Q: What are we starting from?

The target is a bacterial L-2-amino-thiazoline-4-carboxylic acid hydrolase: MKIKQQKQIRAYLVREFGEENGTELFSNQEKILNTIIANTHNKTENQMNTLITTILPRIALYKALLKADLSNEDVHNYMQKYMINEVAEKKHFSTAKMELVPFFYKIYSSVFLNVVRNSDLWVSEQNCGKDYFDVTMKKCLWHTACVENGCEELCPLFCDVDDITYGGLKKIGFKRTKTLGYGGDCCDFHFYKK

The binder is a nanobody: DVQLVESGGGLVQPGGSLRLSCVASGFILFAYATGWVRQAPGKGLEWVSDITPNDNTNYADSVKGRFAISRDNAKNTLYLQMNRLKPEDTAVYYCARHSLPRRPGSVDSLDIAGQGTQVTVSS

Predicted complex (target, then binder):
Amino acid sequence: MKIKQQKQIRAYLVREFGEENGTELFSNQEKILNTIIANTHNKTENQMNTLITTILPRIALYKALLKADLSNEDVHNYMQKYMINEVAEKKHFSTAKMELVPFFYKIYSSVFLNVVRNSDLWVSEQNCGKDYFDVTMKKCLWHTACVENGCEELCPLFCDVDDITYGGLKKIGFKRTKTLGYGGDCCDFHFYKK
Amino acid sequence: DVQLVESGGGLVQPGGSLRLSCVASGFILFAYATGWVRQAPGKGLEWVSDITPNDNTNYADSVKGRFAISRDNAKNTLYLQMNRLKPEDTAVYYCARHSLPRRPGSVDSLDIAGQGTQVTVSS
């Protein structure tokens, strides 16, 4: 299976570090990714697919940058730039396009709640009212993957994707006061109709 | 494509006020450190103000207490309220994005700027 995230990571590394250095960094990232995948056990098919296509490539990128001759601050900045430019902004614009659909809030809330209730990517509790819904995530695969791969300090950047994805939208509001990645006991998502 | 478009400049008397606007397209403004720089006639770029994703604001000493930066995330728009304007504030004002999230007070990390809007403060 061709991993689309790997194409994005290669393009990013070549753009930021040049063809020669970027290609070498990508080769190292691929080796790290293969090792991480081989050492990942006790996951459902759905969890493993999500790990391979989205989460583990980003963890492997982080680890490849840590092995480069870069300061920890620079590694964080390169990871943050990747997560903003290549992940979060694209998700925001996709969500903003969905806001054009009639009855957006009702449809979006229903789909969102159905996904989190029926997915093994999260362990969550939900409450909803007329014009709001809450999702309290006690476990999430993104945080679990960071812990299992010894890079819990990376998880806040994954959490930040949600702030960008759902922030600044016109028909739905989003608030969150804590996350597992920032050291909280849960992720407390609050969505409301605007 | 990413773009910043400034507006709101003009001619104003000393002591007057102006509000500059900057509309961002093609990227999410609040995801970056963004702000204002200016270029007075015959001078280099001078940093004026920044706002970070977590709403921390910073100002050059020359404008502190007179200028206020703000952002409307739903409109993807950055603002600069300029009060008690002085002739020394005469410049082309540029809205700008930093490529690095931790470079307030500098022009060195800017990767995108607009075409600018002229502010002229004179009698």
């Amino acid at each position: 299976m061709k991993i689309k995230q790997q194409k994005q990571i290669r393009a990013y590394l070549v753009r930021e570090f040049g063809e020669e250095n970027g290609t070498e960094l990508f080769s190292n990232q691929e080796k790290i990714l293969n090792t991480i995948i081989a050492n990942t056990h006790n996951k459902t098919e759905n969890q493993m697919n999500t790990l391979i296509t989205t989460i583990l490539p980003r963890i492997a990128l982080y680890k490849a940058l840590l092995k480069a001759d870069l300061s920890n601050e620079d590694v964080h900045n390169y990871m943050q730039k990747y997560m903003i430019n290549e992940v979060a902004e694209k998700k925001h614009f996709s969500t903003a396009k969905m806001e054009l659909v009639p009855f957006f809030y009702k449809i979006y809330s229903s789909v969102f709640l159905n996904v989190v209730r029926n997915s093994d990517l999260w362990v969550s509790e939900q409450n909803c009212g007329k014009d709001y819904f809450d999702v309290t995530m006690k476990k999430c695969l993104w945080h679990t993957a960071c812990v299992e791969n010894g890079c819990e300090e990376l998880c806040p950047l994954f959490c930040d994707v949600d702030d960008i994805t759902y922030g600044g939208l016109k028909k739905i509001g989003f608030k969150r006061t804590k996350t597992l990645g920032y050291g909280g006991d849960c992720c407390d998502f609050h969505f409301y109709k605007k | 494509d990413v773009q910043l478009v400034e507006s709101g400049g003009g001619l104003v008397q000393p002591g007057g006020s102006l509000r500059l606007s900057c509309v961002a397209s093609g990227f999410i403004l609040f995801a970056y450190a963004t702000g204002w720089v200016r270029q007075a006639p015959g001078k280099g770029l001078e940093w004026v103000s920044d706002i970070t994703p977590n709403d921390n604001t910073n100002y050059a000493d020359s404008v502190k207490g007179r200028f206020a930066i703000s952002r409307d995330n739903a409109k993807n728009t950055l603002y600069l309220q300029m009060n008690r304007l002085k002739p020394e504030d005469t410049a082309v004002y540029y809205c700008a994005r930093h490529s690095l999230p931790r470079r307030p007070g500098s022009v060195d990390s800017l990767d995108i700027a607009g075409q600018g809007t002229q502010v002229t403060v004179s009698s």

Where do they meet?

A: Mostly on target helices. The binder's CDR1 loop lays I28 against the target's E89, H92, F93 and I164, with F30 and A31 also on I164 and Y32 hydrogen bonding nearby. In CDR3, P101 rests on target N77. Numbering is sequential along each chain, with no antibody scheme.

Structures are computed rather than measured, as is each verdict on whether binding strengthens, weakens or holds. Every step modifies the best design so far, the incumbent, and is compared with it.

Q: What does the binder substitution Y32M do?

A: Predicted affinity falls. Y32 lies against target I84 and E89 and hydrogen bonds to N85 and E89, whereas the methionine variant cannot be placed reliably. Losing the ring and its hydroxyl is a likely cause.

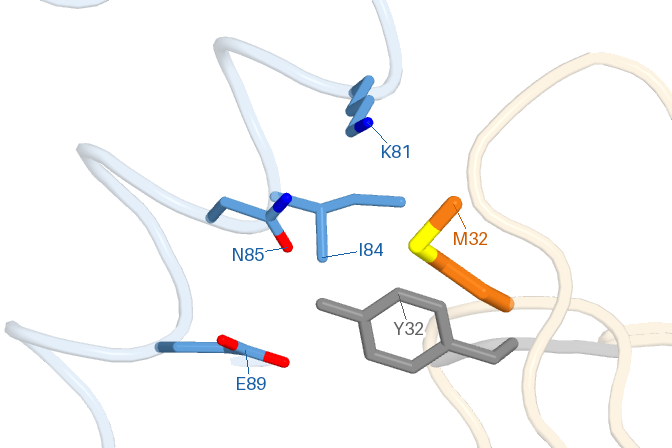
Y32M near target K81, I84, N85 and E89, with the old side chain gray, the new one orange and target residues blue. Only one of the repeated predictions is pictured each time, with dashes for its possible hydrogen bonds; the text goes by what most predictions agree on, which may be fewer bonds.

Q: What about I28T with Y32L?

A: Predicted affinity falls sharply, and no dependable pose emerges. Threonine brings polarity to I28's largely hydrophobic patch, and leucine cannot make Y32's side-chain hydrogen bonds. Either could be responsible.

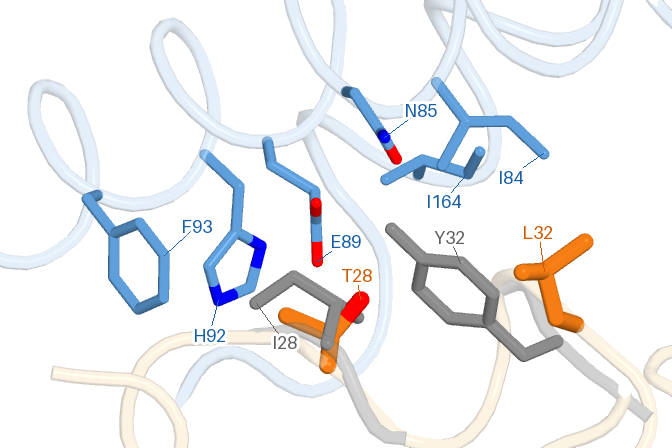
Y32L and I28T overlaid on the incumbent's pose, near target N85, E89, H92, F93 and I164.

Q: And F30R, S99P and L100R together?

A: They lower predicted affinity and leave the binding mode uncertain. F30 covers target I164 and G167 in the incumbent, while CDR3's S99 and L100 make no consistent contact. Lost aromatic packing may matter, but proline could also distort CDR3.

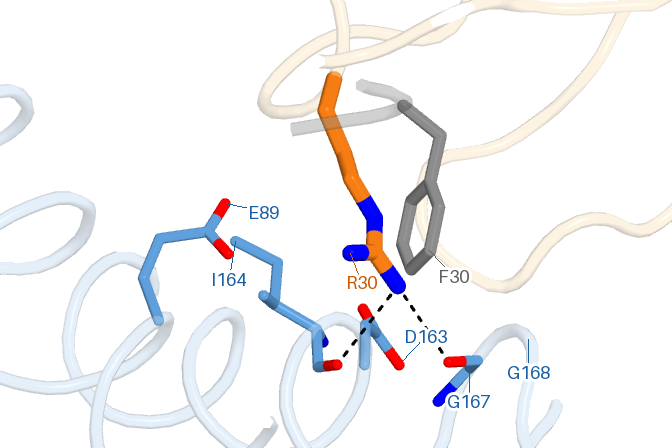
F30R beside target D163, I164, G167 and G168.

Q: How does I28V fare?

A: Predicted affinity rises greatly, and this becomes the incumbent. Valine keeps isoleucine's backbone hydrogen bond to target E89 and its packing against E89, H92, F93 and I164. The unchanged contacts do not explain the gain, though a side chain one carbon smaller may fit more easily.

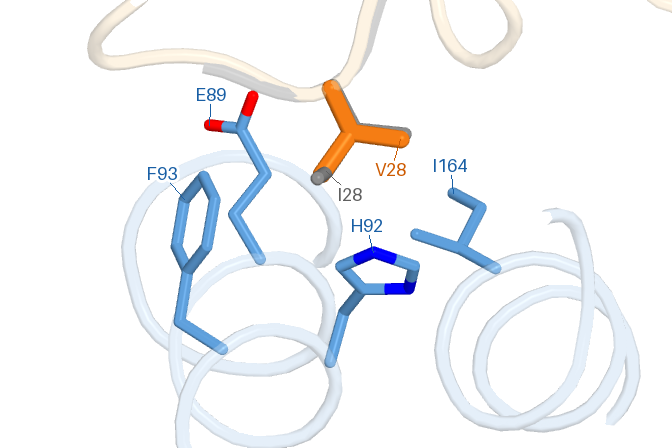
I28V among target E89, H92, F93 and I164.

Q: What happens with R102Y in CDR3?

A: There is a steep fall in predicted affinity. R102 has no persistent target partner, yet the tyrosine variant lacks a reliable pose. The contacts offer no explanation.

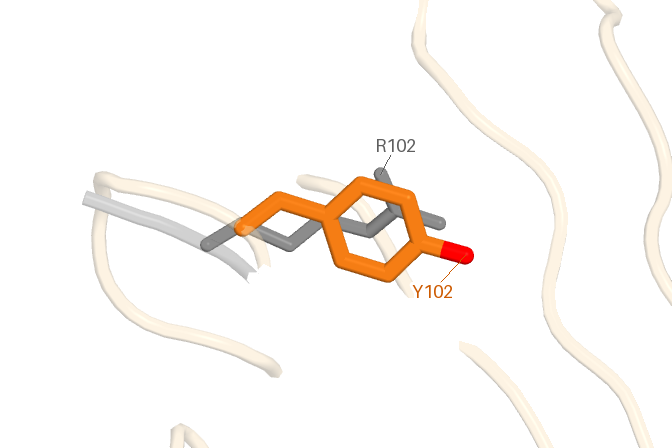
R102Y overlaid on the incumbent's pose, with no target residue close enough to draw.

Q: How about F27L with F30Q in CDR1?

A: Predicted affinity drops a long way. Leucine grazes target E89 and F93 just as F27 does. Glutamine keeps F30's contact with target G167 but loses I164, and binder V28 loses I164 too. That suggests covering this hydrophobic residue matters, although the step does not separate the substitutions.

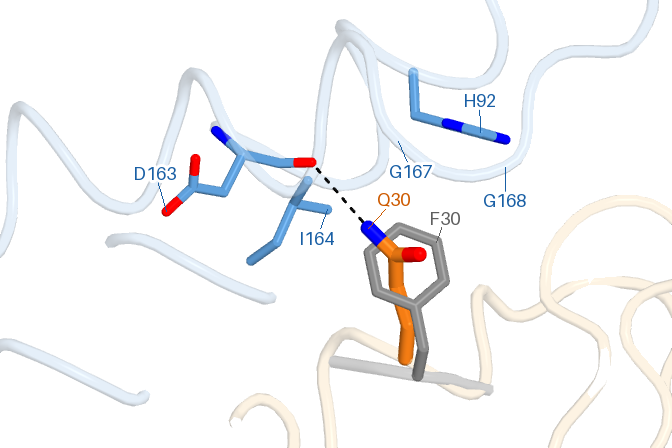
F30Q near target H92, I164, G167 and G168.

Q: What does Y32A give?

A: A large fall in predicted affinity, with no trustworthy pose. A methyl group can replace neither tyrosine's packing against target I84 and E89 nor its hydrogen bonds to N85 and E89. As with methionine, the polar-tipped ring appears to be missed.

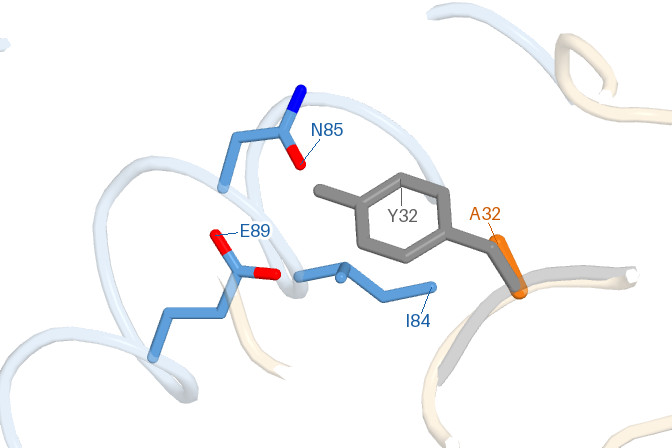
Y32A beside target I84, N85 and E89.

Q: And L100F, P101R and R102Y in one step?

A: Predicted affinity rises, and all three join V28 in the incumbent. L100 only brushes target K81, but phenylalanine settles against Q80, K81 and I84. P101 has no stable contact in the outgoing incumbent, while arginine forms a salt bridge with target D74. Position 102 still has no steady partner. The new packing and charge pairing plausibly explain the gain, and Y102 is carried along without evidence that it helps.

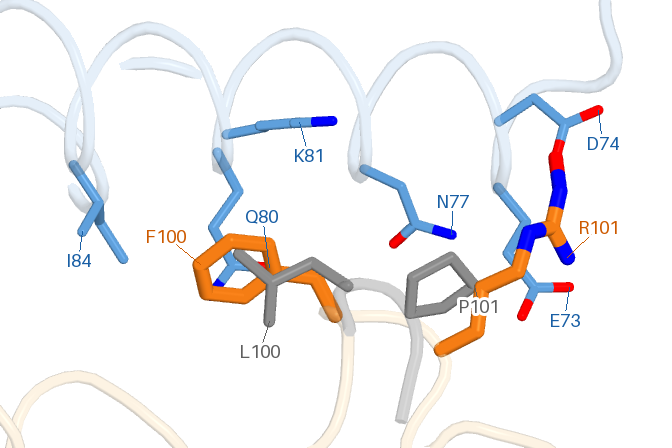
L100F and P101R near target D74, N77, Q80, K81 and I84.

Q: What follows from R101G?

A: Predicted affinity falls. The salt bridge to target D74 disappears, and glycine only skims N77. Binder F100 gains packing against N77, apparently too little to compensate. This supports a role for arginine's charge, although glycine may also loosen the loop.

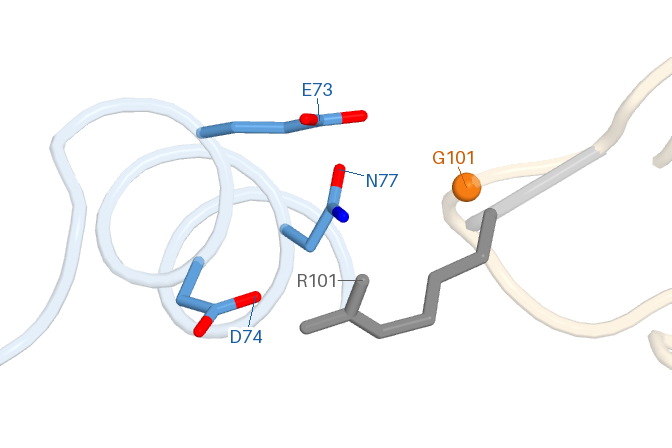
R101G near target E73, D74 and N77.

Q: And from F100Y?

A: That lowers predicted affinity. Tyrosine keeps target K81 and picks up N77, but gives up phenylalanine's contacts with Q80 and I84. The added hydroxyl may steer the ring away from the hydrophobic part of this helix.

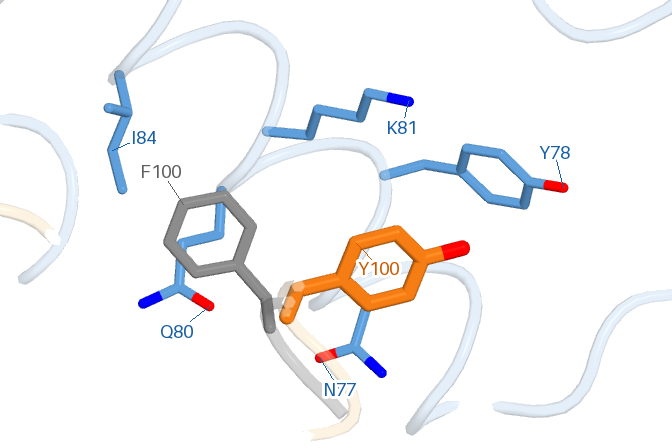
F100Y beside target N77, Q80, K81 and I84.

Q: What does V28I do in this background?

A: Predicted affinity goes down. Isoleucine retains the backbone hydrogen bond to target E89 and the packing against E89, H92 and F93, but here loses I164. Valine is favored in both backgrounds, including the one where isoleucine reaches I164, so the reason may be a subtle matter of fit.

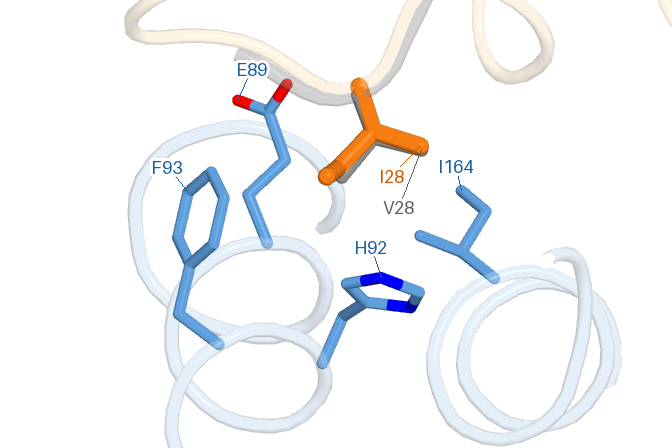
V28I among target E89, H92, F93 and I164.

Q: How does F27R turn out?

A: Predicted affinity falls heavily, and the complex cannot be modelled with confidence. F27 makes only glancing contact with target E89 and F93, which hardly explains so large an effect. Its ring might instead help shape CDR1.

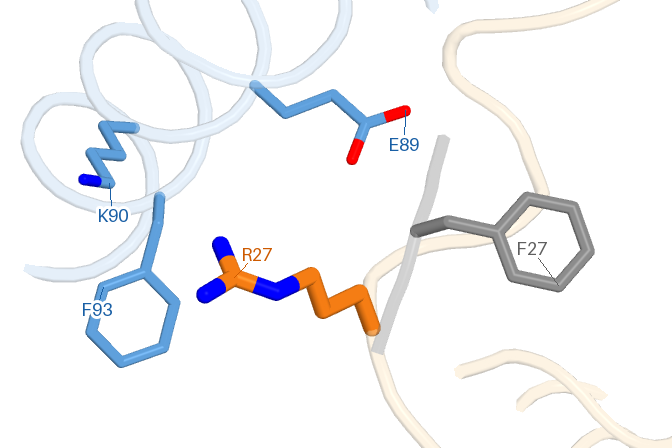
F27R near target E89, K90 and F93.

Q: What about pairing F30Q with F100N?

A: The pair sends predicted affinity far down, leaving no settled pose. In the incumbent, F30 lies on target I164 and G167, and F100 on Q80, K81 and I84. Polar amides probably replace those broad rings poorly, though their shares of the loss are unknown.

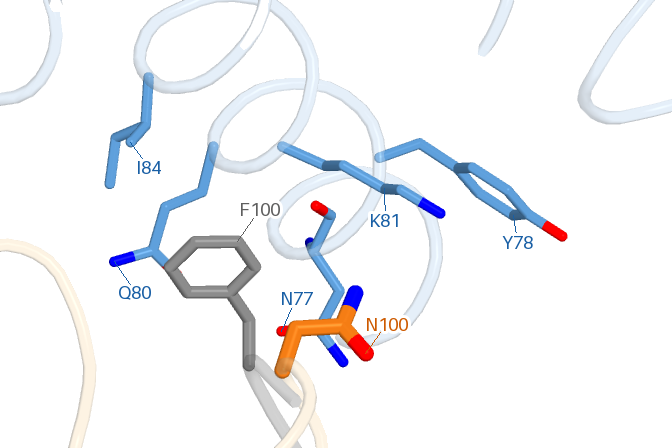
F100N overlaid on the incumbent's pose, near target N77, Q80, K81 and I84.

Q: And A31L in CDR1?

A: Predicted affinity falls sharply. Alanine's methyl sits against target I164, while the leucine variant has no convincing placement. The larger side chain may disturb how the surrounding loop sits on the target.

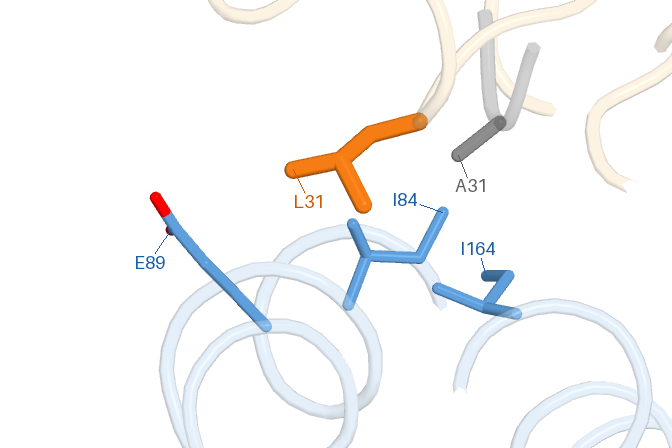
A31L beside target I84, E89 and I164.

Q: What comes of N54K with L110I?

A: A rise in predicted affinity, so both enter the incumbent. In CDR2, N54 has no regular contact, and lysine just reaches target Y182. Position 110, late in CDR3, has no steady contact with either side chain. So faint a change does not explain the gain, and neither substitution can be credited alone.

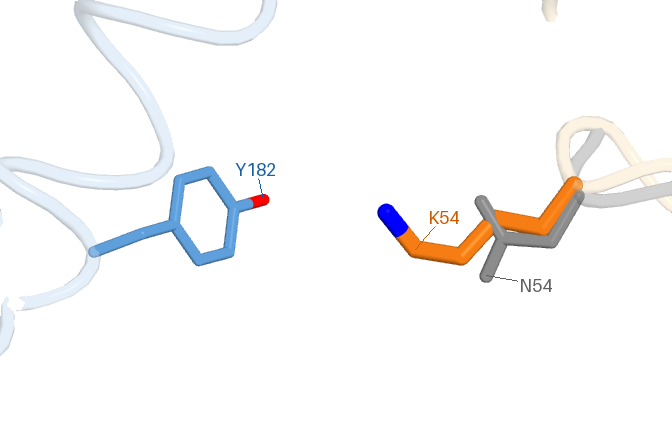
N54K near target Y182.

Q: How do F27K, V28G and Y32H fare together?

A: Predicted affinity drops steeply, and the pose becomes uncertain. Lysine replaces the ring that grazes target E89 and F93. Glycine removes the side chain lying against E89, H92, F93 and I164, and histidine may be too short for tyrosine's hydrogen bonds to N85 and E89. Any of these could contribute.

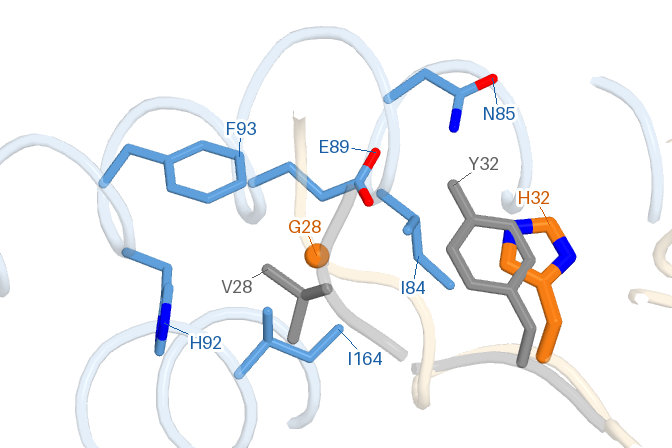
V28G and Y32H overlaid on the incumbent's pose, near target N85, E89, H92, F93 and I164.

Q: What about G26L, A31Y and R101T?

A: Predicted affinity falls a great deal. Tyrosine keeps alanine's contact with target I164, adds packing against I84 and D160, and hydrogen bonds to Q80 and D160. Threonine, however, loses the D74 salt bridge and merely brushes N77. Leucine grazes target E89 and F93, where glycine grazes only F93. The lost charge pair, bulk at 31 or strain from replacing glycine may outweigh the added contacts.

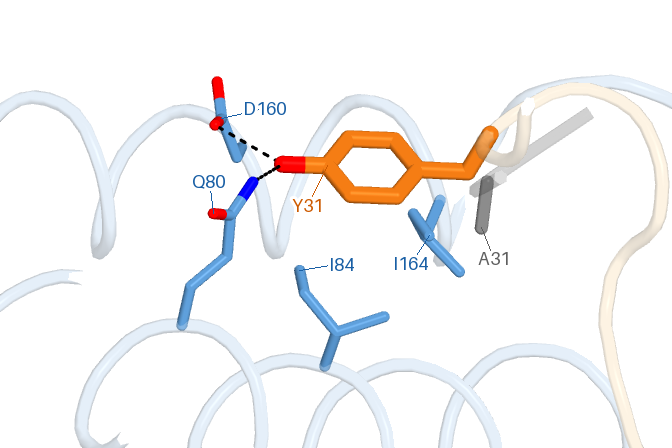
A31Y among target Q80, I84, D160 and I164.

Q: And F27M, F100W and R101S?

A: Predicted affinity falls, so the incumbent stays. Methionine, like F27, touches target E89 and F93 only lightly. Tryptophan keeps Q80, K81 and I84 and adds packing and a backbone hydrogen bond to target N77. Serine skims N77 and forfeits the D74 salt bridge. That loss fits the R101G result, but tryptophan's own effect is unresolved.

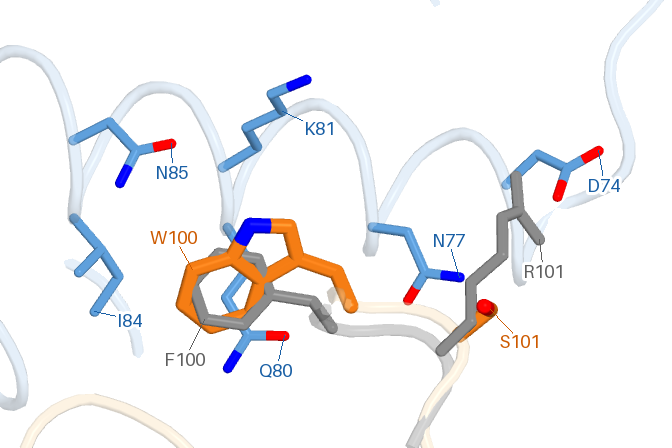
F100W and R101S near target D74, N77, Q80, K81 and I84.

Q: Which design is best overall?

A: The one carrying I28V, N54K, L100F, P101R, R102Y and L110I: DVQLVESGGGLVQPGGSLRLSCVASGFVLFAYATGWVRQAPGKGLEWVSDITPKDNTNYADSVKGRFAISRDNAKNTLYLQMNRLKPEDTAVYYCARHSFRYRPGSVDSIDIAGQGTQVTVSS

Its predicted affinity is far above the starting design's, and its interface is modelled with confidence. It also shows a salt bridge from the binder's unchanged R103 to target E73.

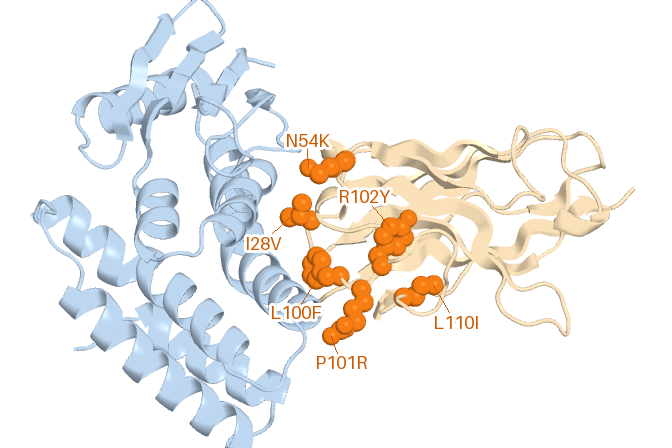
The final complex, with the target pale blue, the binder pale orange and side chains that differ from the start as orange spheres.

Q: What does this target want from a binder?

A: The predictions favor a closely fitted, mostly hydrophobic CDR1 around target I164. That means valine rather than isoleucine at 28, with its backbone bonded to target E89, a small alanine at 31, and phenylalanine at 30, although 30 is never changed alone. Tyrosine at 32 supplies hydrogen bonds to target N85 and E89.

In CDR3, they favor phenylalanine at 100 against target Q80, K81 and I84, and arginine at 101 facing D74. Binder R103 pairs with the neighboring acid, E73, but its contribution is untested.

They argue against replacing Y32, enlarging A31, putting polar side chains at 30 or 100, or removing the charge at 101. Positions with little contact also need care: arginine at 27 sharply lowers predicted affinity, even though the phenylalanine it replaces scarcely meets the target.